# Substitutions in a nanobody designed against YbgC

The target was the acyl-CoA thioester hydrolase YbgC from Bacteroidota.

Target sequence: MIHSTHSIRVRYAETDPMKYVYYGNYATYFELGRVELFRSIGVSYDEIEKQGIWLPVSDYKIKYLKPALYDQKLEIHTFMRKIPGVRIEFEYEIYNENGIKITEASTTLFFLNSETQKVIKCPDFLMKLIEENWKEEEH

Starting nanobody, numbered sequentially rather than by an antibody scheme: QVQLQESGGGLVQAGGSLRLSCAASGSVISSSVTTWYRQAPGKQREWVATMQNNGRTDYASSVEGRFTLSRDNAKNTVYLQMNSLKPEDTAVYYCNLHRGRRQYWGQGTQVTVSS

The two are predicted to dock like this:
Amino acid sequence: MIHSTHSIRVRYAETDPMKYVYYGNYATYFELGRVELFRSIGVSYDEIEKQGIWLPVSDYKIKYLKPALYDQKLEIHTFMRKIPGVRIEFEYEIYNENGIKITEASTTLFFLNSETQKVIKCPDFLMKLIEENWKEEEH
Amino acid sequence: QVQLQESGGGLVQAGGSLRLSCAASGSVISSSVTTWYRQAPGKQREWVATMQNNGRTDYASSVEGRFTLSRDNAKNTVYLQMNSLKPEDTAVYYCNLHRGRRQYWGQGTQVTVSS
Repeated sequence: MIHSTHSIRVRYAETDPMKYVYYGNYATYFELGRVELFRSIGVSYDEIEKQGIWLPVSDYKIKYLKPALYDQKLEIHTFMRKIPGVRIEFEYEIYNENGIKITEASTTLFFLNSETQKVIKCPDFLMKLIEENWKEEEH
Repeated sequence: QVQLQESGGGLVQAGGSLRLSCAASGSVISSSVTTWYRQAPGKQREWVATMQNNGRTDYASSVEGRFTLSRDNAKNTVYLQMNSLKPEDTAVYYCNLHRGRRQYWGQGTQVTVSS
């Protein structure tokens, strides 16, 4: 699997009148997680798109366990646990400053040729980067 | 199963330094996220610093500039260098290792900073 982490500090604009992160804003934290995971294996989202490949989200699931507040630091863990085919799956966990998991989520994306608009398999250049950085999980 | 052992705690005067070690069983540090937490009596556990598996580090604002993470993959150990210690840094320091879906905790090491 590939495991990446990044941290964010909750901004005021991300919170709602209850002072909690608005439930819709979590998607942006997970988008950053996918971007950082790809960077950790040597490619940017922009480089993928310049190769004529789009990655639309087909599914998004989230479980809100505890709220996050303005000015808290959150640690976002992003996992790719399966070698991609036509679809690429990501799992996410968010931890607060007390080390408590506050959020679980997943996204599924699929590979699309931007010119032909056809669904494709994970491109060879990306598959090579994923395989080169793949770590076995001990269980 | 991964086992974690913290060490390097002790009593030190304010302004002093300590280096904490988190040693893991097996060759897992380079593929894991290692986090230091601390807990003072009667307080909630507090995040201190994180070593990502790619070697990037992040610090709580209360310790930034004073604490430094490093690692030795050959010894399967992460270090927390604590400089310019203050009485407010007094706590039990815990190492957490996050690998895949599993987390592992050490038993903690006491750090006491006297005035």

Nothing here was measured, and every structure and outcome is a computed prediction.

Design 1. The thing to know about R56E with R102T is that the pair greatly weakened the predicted interaction with the target. The binder's R56, in CDR2, had formed a salt bridge with target E36, and R102, in CDR3, had rested against target H139. The variant could not be placed on the target with confidence. A glutamate facing E36 would turn attraction into repulsion, but the two substitutions were never tested apart. The starting design remained the incumbent.

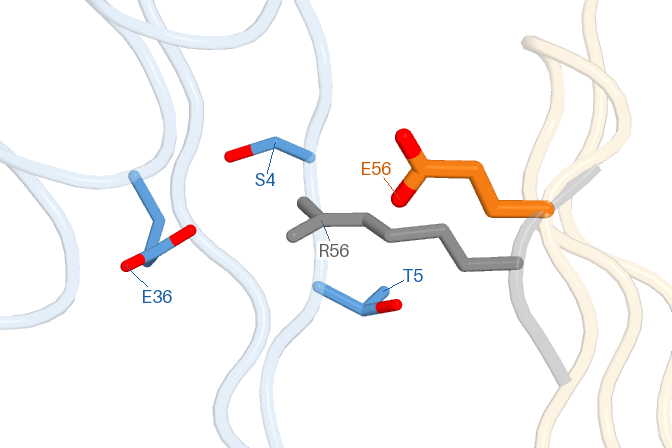
R56E near target S4, T5 and E36, with the old side chain in gray, the new one in orange and target residues in blue. Throughout, dashed lines are the polar contacts of just the one model drawn; the text counts only contacts that most of the models share.

Design 2. Following N53Q, the complex showed much improved binding in the model. The CDR2 asparagine had hydrogen-bonded to the backbone of target H3, and glutamine kept that bond while also packing against H3. Its extra methylene probably let it do both, a gain that came despite CDR3 losing some contact with target H77, E93 and Y95. This design became the incumbent.

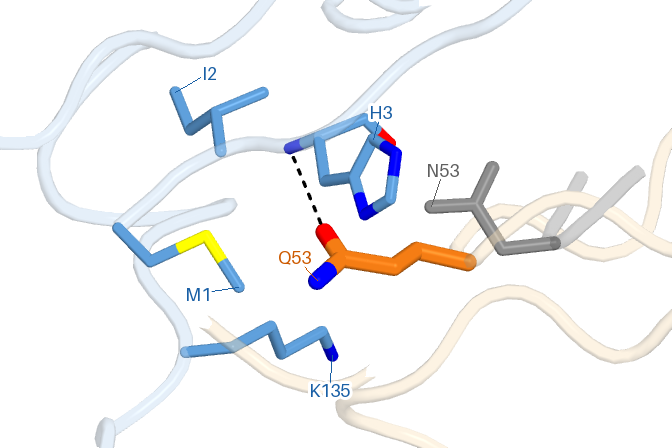
N53Q beside target M1, I2, H3 and K135.

Design 3. The R101E change hurt predicted binding badly. In CDR3, R101 had lain against target R81, despite their shared positive charge, and formed a salt bridge with target E91. Glutamate might seem a better neighbor for R81, but it is shorter and would repel E91, so the acidic partner may have mattered more. The model offered no reliable arrangement in which to check this, and R101 stayed.

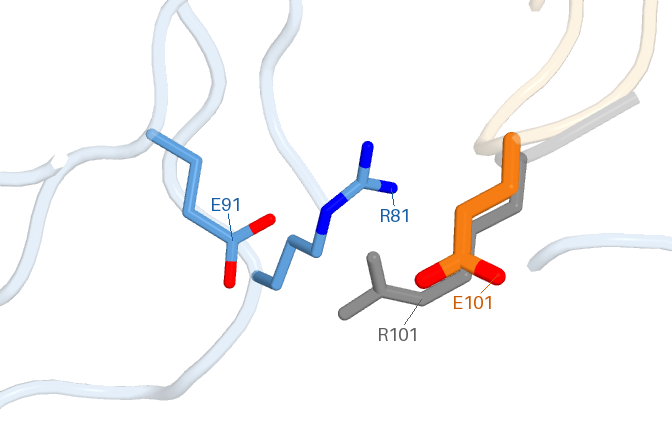
R101E with target R81 and E91.

Design 4. Carrying S31T, the binder formed a predicted interaction that was weaker than the incumbent's. Serine and threonine at this CDR1 position both packed against target K135, and the binder's R101 even gained a salt bridge with target E137. These contacts did not account for the decline. The serine was kept.

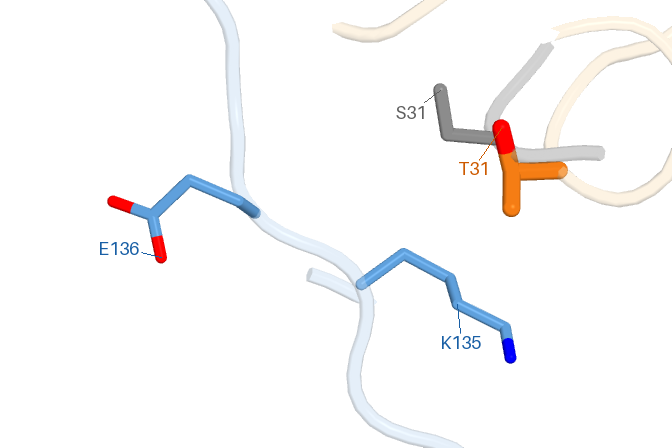
S31T next to target K135 and E136.

Design 5. The variant with T35S and Q53Y was predicted to associate with the target far less readily than the incumbent. The binder's T35, in CDR1, had only grazed target E75, whereas Q53 had both packed against target H3 and bonded to its backbone. A bulky ring in place of that amide was a plausible cause, though the lost methyl at position 35 could also have contributed. No dependable complex emerged, and both substitutions were dropped.

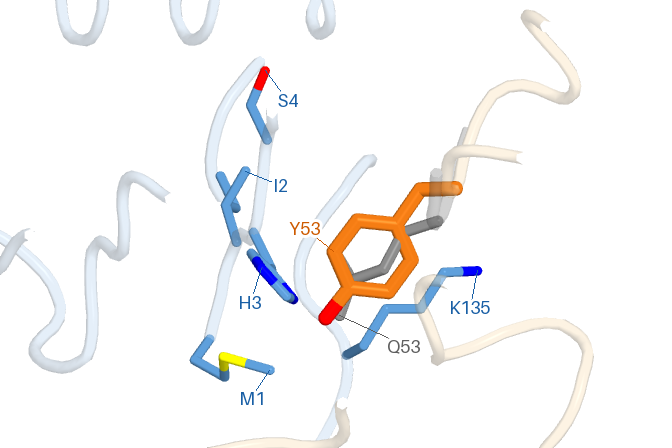
Q53Y among target M1, I2, H3, S4 and K135.

Design 6. Probably, Q103I left the binder holding the target less tightly. The CDR3 glutamine had hydrogen-bonded to target Y95, while isoleucine could only pack against it. The binder's H98 picked up contacts with target H77 and E93, but these did not make up the difference. Position 103 seemed to need a polar group, and the incumbent stood.

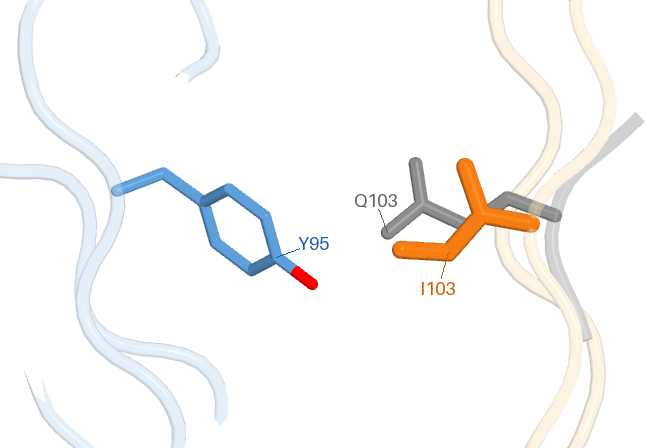
Q103I beside target Y95.

Design 7. Together, S31N and Q52N weakened the predicted interaction. The binder's N31 packed against target K135 much as serine had. The visible change was in CDR2, where Q52 had lain on target T5 and hydrogen-bonded to its backbone, and the shorter asparagine scarcely reached it. Lost reach was the likelier explanation, although the pairing left a role for S31N open. Neither was carried forward.

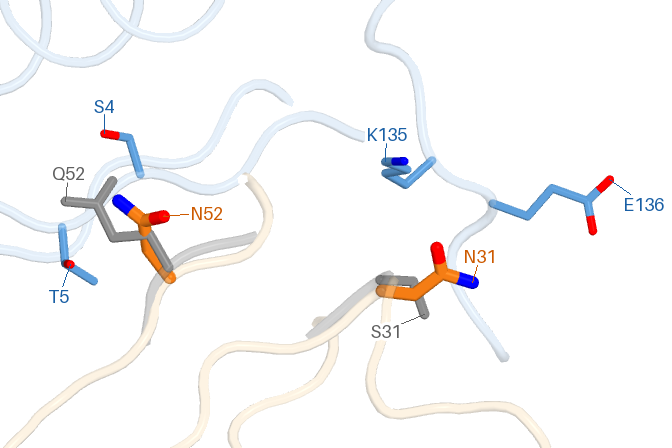
Q52N and S31N with target S4, T5, K135 and E136.

Design 8. Following R101P, modelled binding was severely impaired, and the binder had no well-defined position on the target. Proline could replace neither the arginine's salt bridge with target E91 nor its long contact with target R81, and it may also have distorted CDR3. Taken with R101E, this suggested that the position favored a long, positively charged side chain. The arginine was retained.

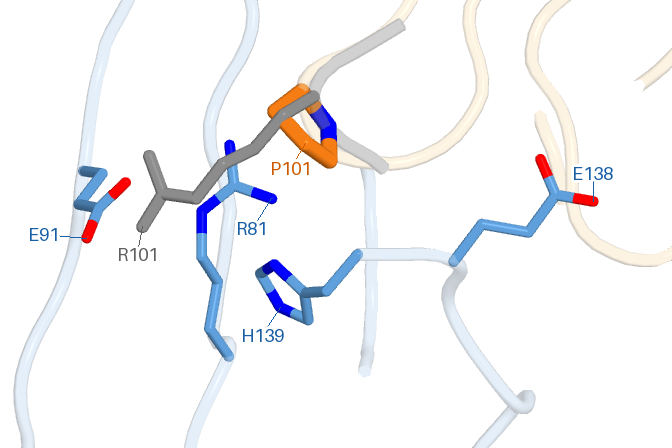
R101P with target R81, E91, E138 and H139.

Design 9. The V33H change was very damaging to predicted binding. This CDR1 valine had sat against target H3 and T5, whose side chains lie on the same face of a strand. A larger, more polar histidine may not have fitted there, though the modelled complex was too uncertain to show a clash. The incumbent kept its valine.

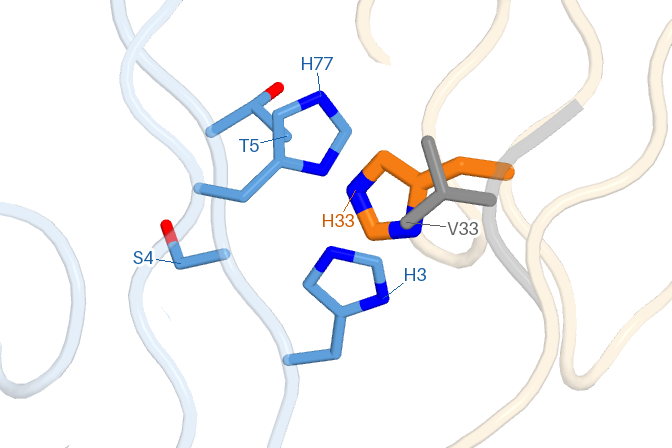
V33H with target H3, T5 and H77.

Design 10. Carrying Q103R, the binder formed a stronger predicted interaction than the incumbent did. Where glutamine had hydrogen-bonded to target Y95, arginine packed against that residue and donated a hydrogen bond to the backbone of target G99. Framework Y37 also gained contact with target N98, while the binder's R99 stopped packing on target E138. Arginine apparently offered the packing of isoleucine plus a polar tip able to reach the neighboring loop. This design took over as the incumbent.

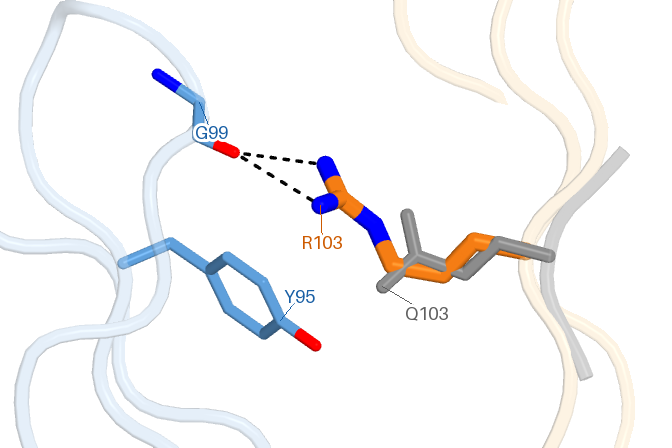
Q103R with target Y95 and G99.

Design 11. The Q52R variant was expected to associate much less readily than the incumbent. The binder's arginine still packed on target T5 and added a salt bridge with target E75, but its hydrogen bond went to the side chain of T5 instead of the backbone. Contacts shifted elsewhere too: binder residues V33 and H98 gained target H77, while V33 lost target H3, S31 lost target K135 and Q44 lost target N98. The longer side chain may have nudged the whole nanobody out of position, at a cost the salt bridge could not repay. Q52 stayed.

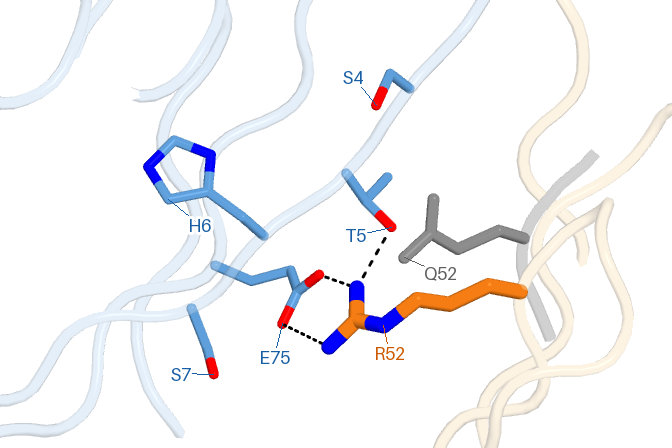
Q52R with target T5, S7 and E75.

Design 12. In all likelihood, D58N with R99D left the binder gripping the target more tightly. In CDR2, N58 preserved the aspartate's hydrogen bond to target S7. In CDR3, R99 had packed on target E137 and formed a salt bridge with target E138, whereas D99 merely brushed target M1. The binder's R101 also lost its bridge to target E91, and Y104 its hydrogen bond to E138. In exchange, V33 gained packing on target H77 and H98 a hydrogen bond to target E93. Loosening the hold on the target's acidic tail may have let the binder settle against the strands, but neither substitution could be credited alone. Both entered the new incumbent.

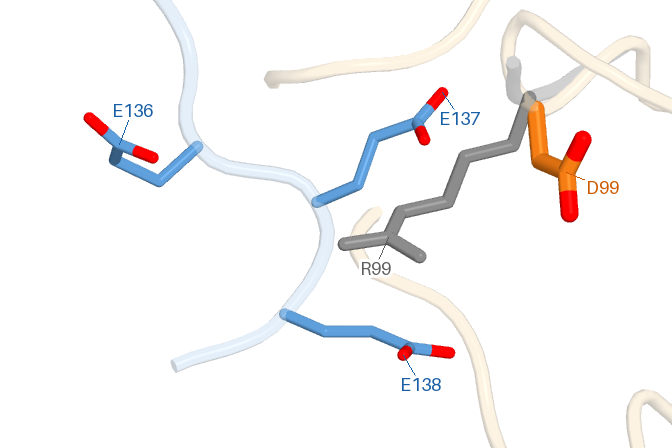
R99D near target E136, E137 and E138.

Design 13. The thing to know about S30Y with Q53L is that they weakened the modelled interaction. In CDR1, tyrosine packed against target K135, which serine had hardly touched. The binder's L53 still lay on target H3, but it gave up glutamine's hydrogen bond to the H3 backbone and its contact with K135. Losing the amide probably outweighed the new packing, although S30Y was not tested alone. The incumbent was unchanged.

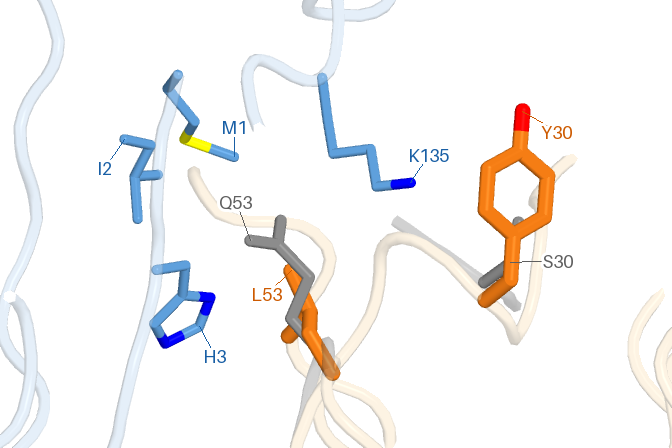
Q53L and S30Y with target M1, I2, H3 and K135.

Design 14. Following S31V, the complex showed essentially unchanged binding in the prediction. Valine kept the serine's contact with target K135 and, along with the binder's V28, added packing on target E138, while the binder's T50 stopped packing on target E75. Valine is about the size of threonine, so bulk alone was unlikely to explain the earlier S31T result, though the incumbent had changed in between. S31 remained.

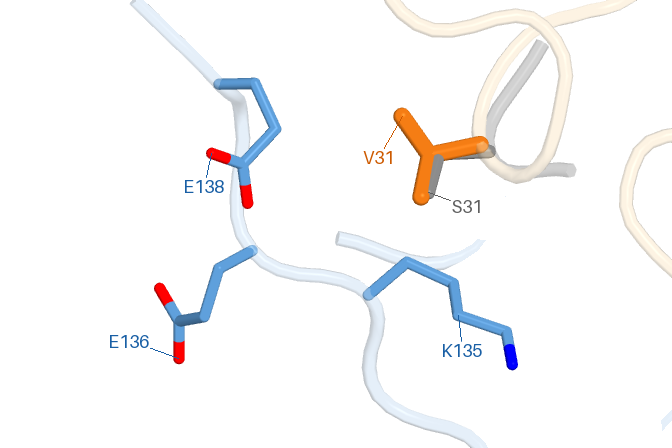
S31V with target K135, E136 and E138.

Design 15. The Q53Y change, this time on its own, hurt predicted binding. Tyrosine packed against target H3 and K135 as glutamine had, but made no hydrogen bond to the H3 backbone. A new contact between the binder's V28 and target E138 did not compensate. As with leucine, packing without that bond appeared insufficient. The decline was milder than with T35S alongside, on an earlier incumbent, and glutamine was kept.

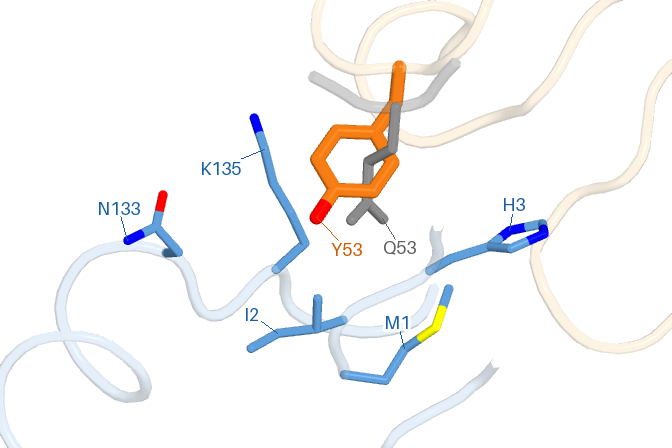
Q53Y with target H3, N133 and K135.

Design 16. Carrying S30L, the binder formed a predicted interaction that roughly matched the incumbent's. Leucine, like serine, only skimmed target K135, and the binder's V28 gained contact with target E138. Position 30 seemed too peripheral for the added hydrophobic surface to matter, and the substitution was not adopted.

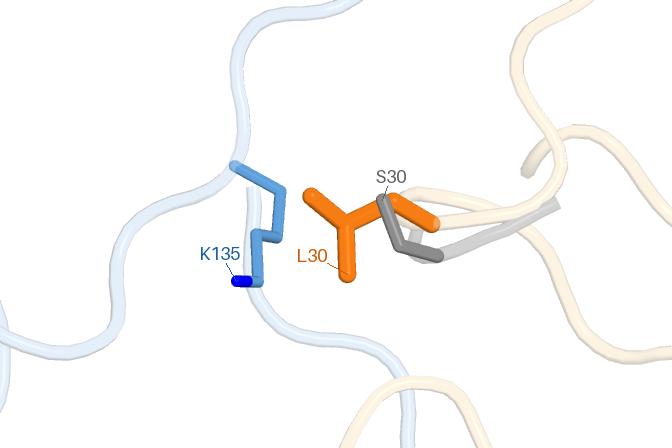
S30L near target K135.

The best design overall was design 12, which carried N53Q, D58N, R99D and Q103R. Its interface was modelled with confidence, and it was predicted to bind far better than the starting nanobody.

Final sequence: QVQLQESGGGLVQAGGSLRLSCAASGSVISSSVTTWYRQAPGKQREWVATMQQNGRTNYASSVEGRFTLSRDNAKNTVYLQMNSLKPEDTAVYYCNLHDGRRRYWGQGTQVTVSS

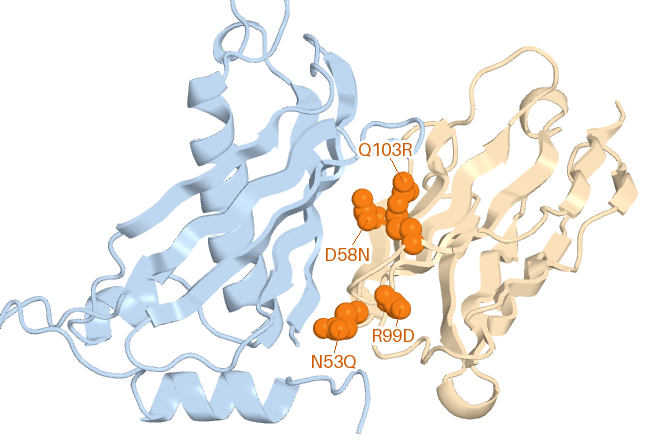
The final complex, with the target in pale blue, the binder in pale orange and the side chains that differ from the start as orange spheres.

On the target's N-terminal strand, the predictions favored neutral side chains of the right length. Glutamines at binder positions 52 and 53 combined packing with hydrogen bonds to the backbone of target T5 and H3. A compact valine at 33 fitted against target H3, T5 and H77, and either aspartate or asparagine at 58 could bond to target S7.

In CDR3, the predictions favored long, basic side chains at 101 and 103. In the final model, R101 lay along target R81 and paired with target E137, while R103 packed on target Y95 and hydrogen-bonded to it and to the backbone of target G99. Other contacts were never varied: the binder's H98 met target H3, F79, E93 and Y95, T50 bonded to target E75, and framework Y37, R45 and W47 held the target loop from E97 to G99.

The predictions argued against shortening or lengthening binder residue 52, trading the amide at 53 for packing alone, putting histidine at 33, removing the arginine at 101 and making 103 purely hydrophobic. More tentatively, they disfavored an acid at 56 facing target E36. Larger side chains at 30 and 31 brought no predicted gain, and salt bridges were a poor guide by themselves, since one design added a bridge and fared much worse while the best gave some up.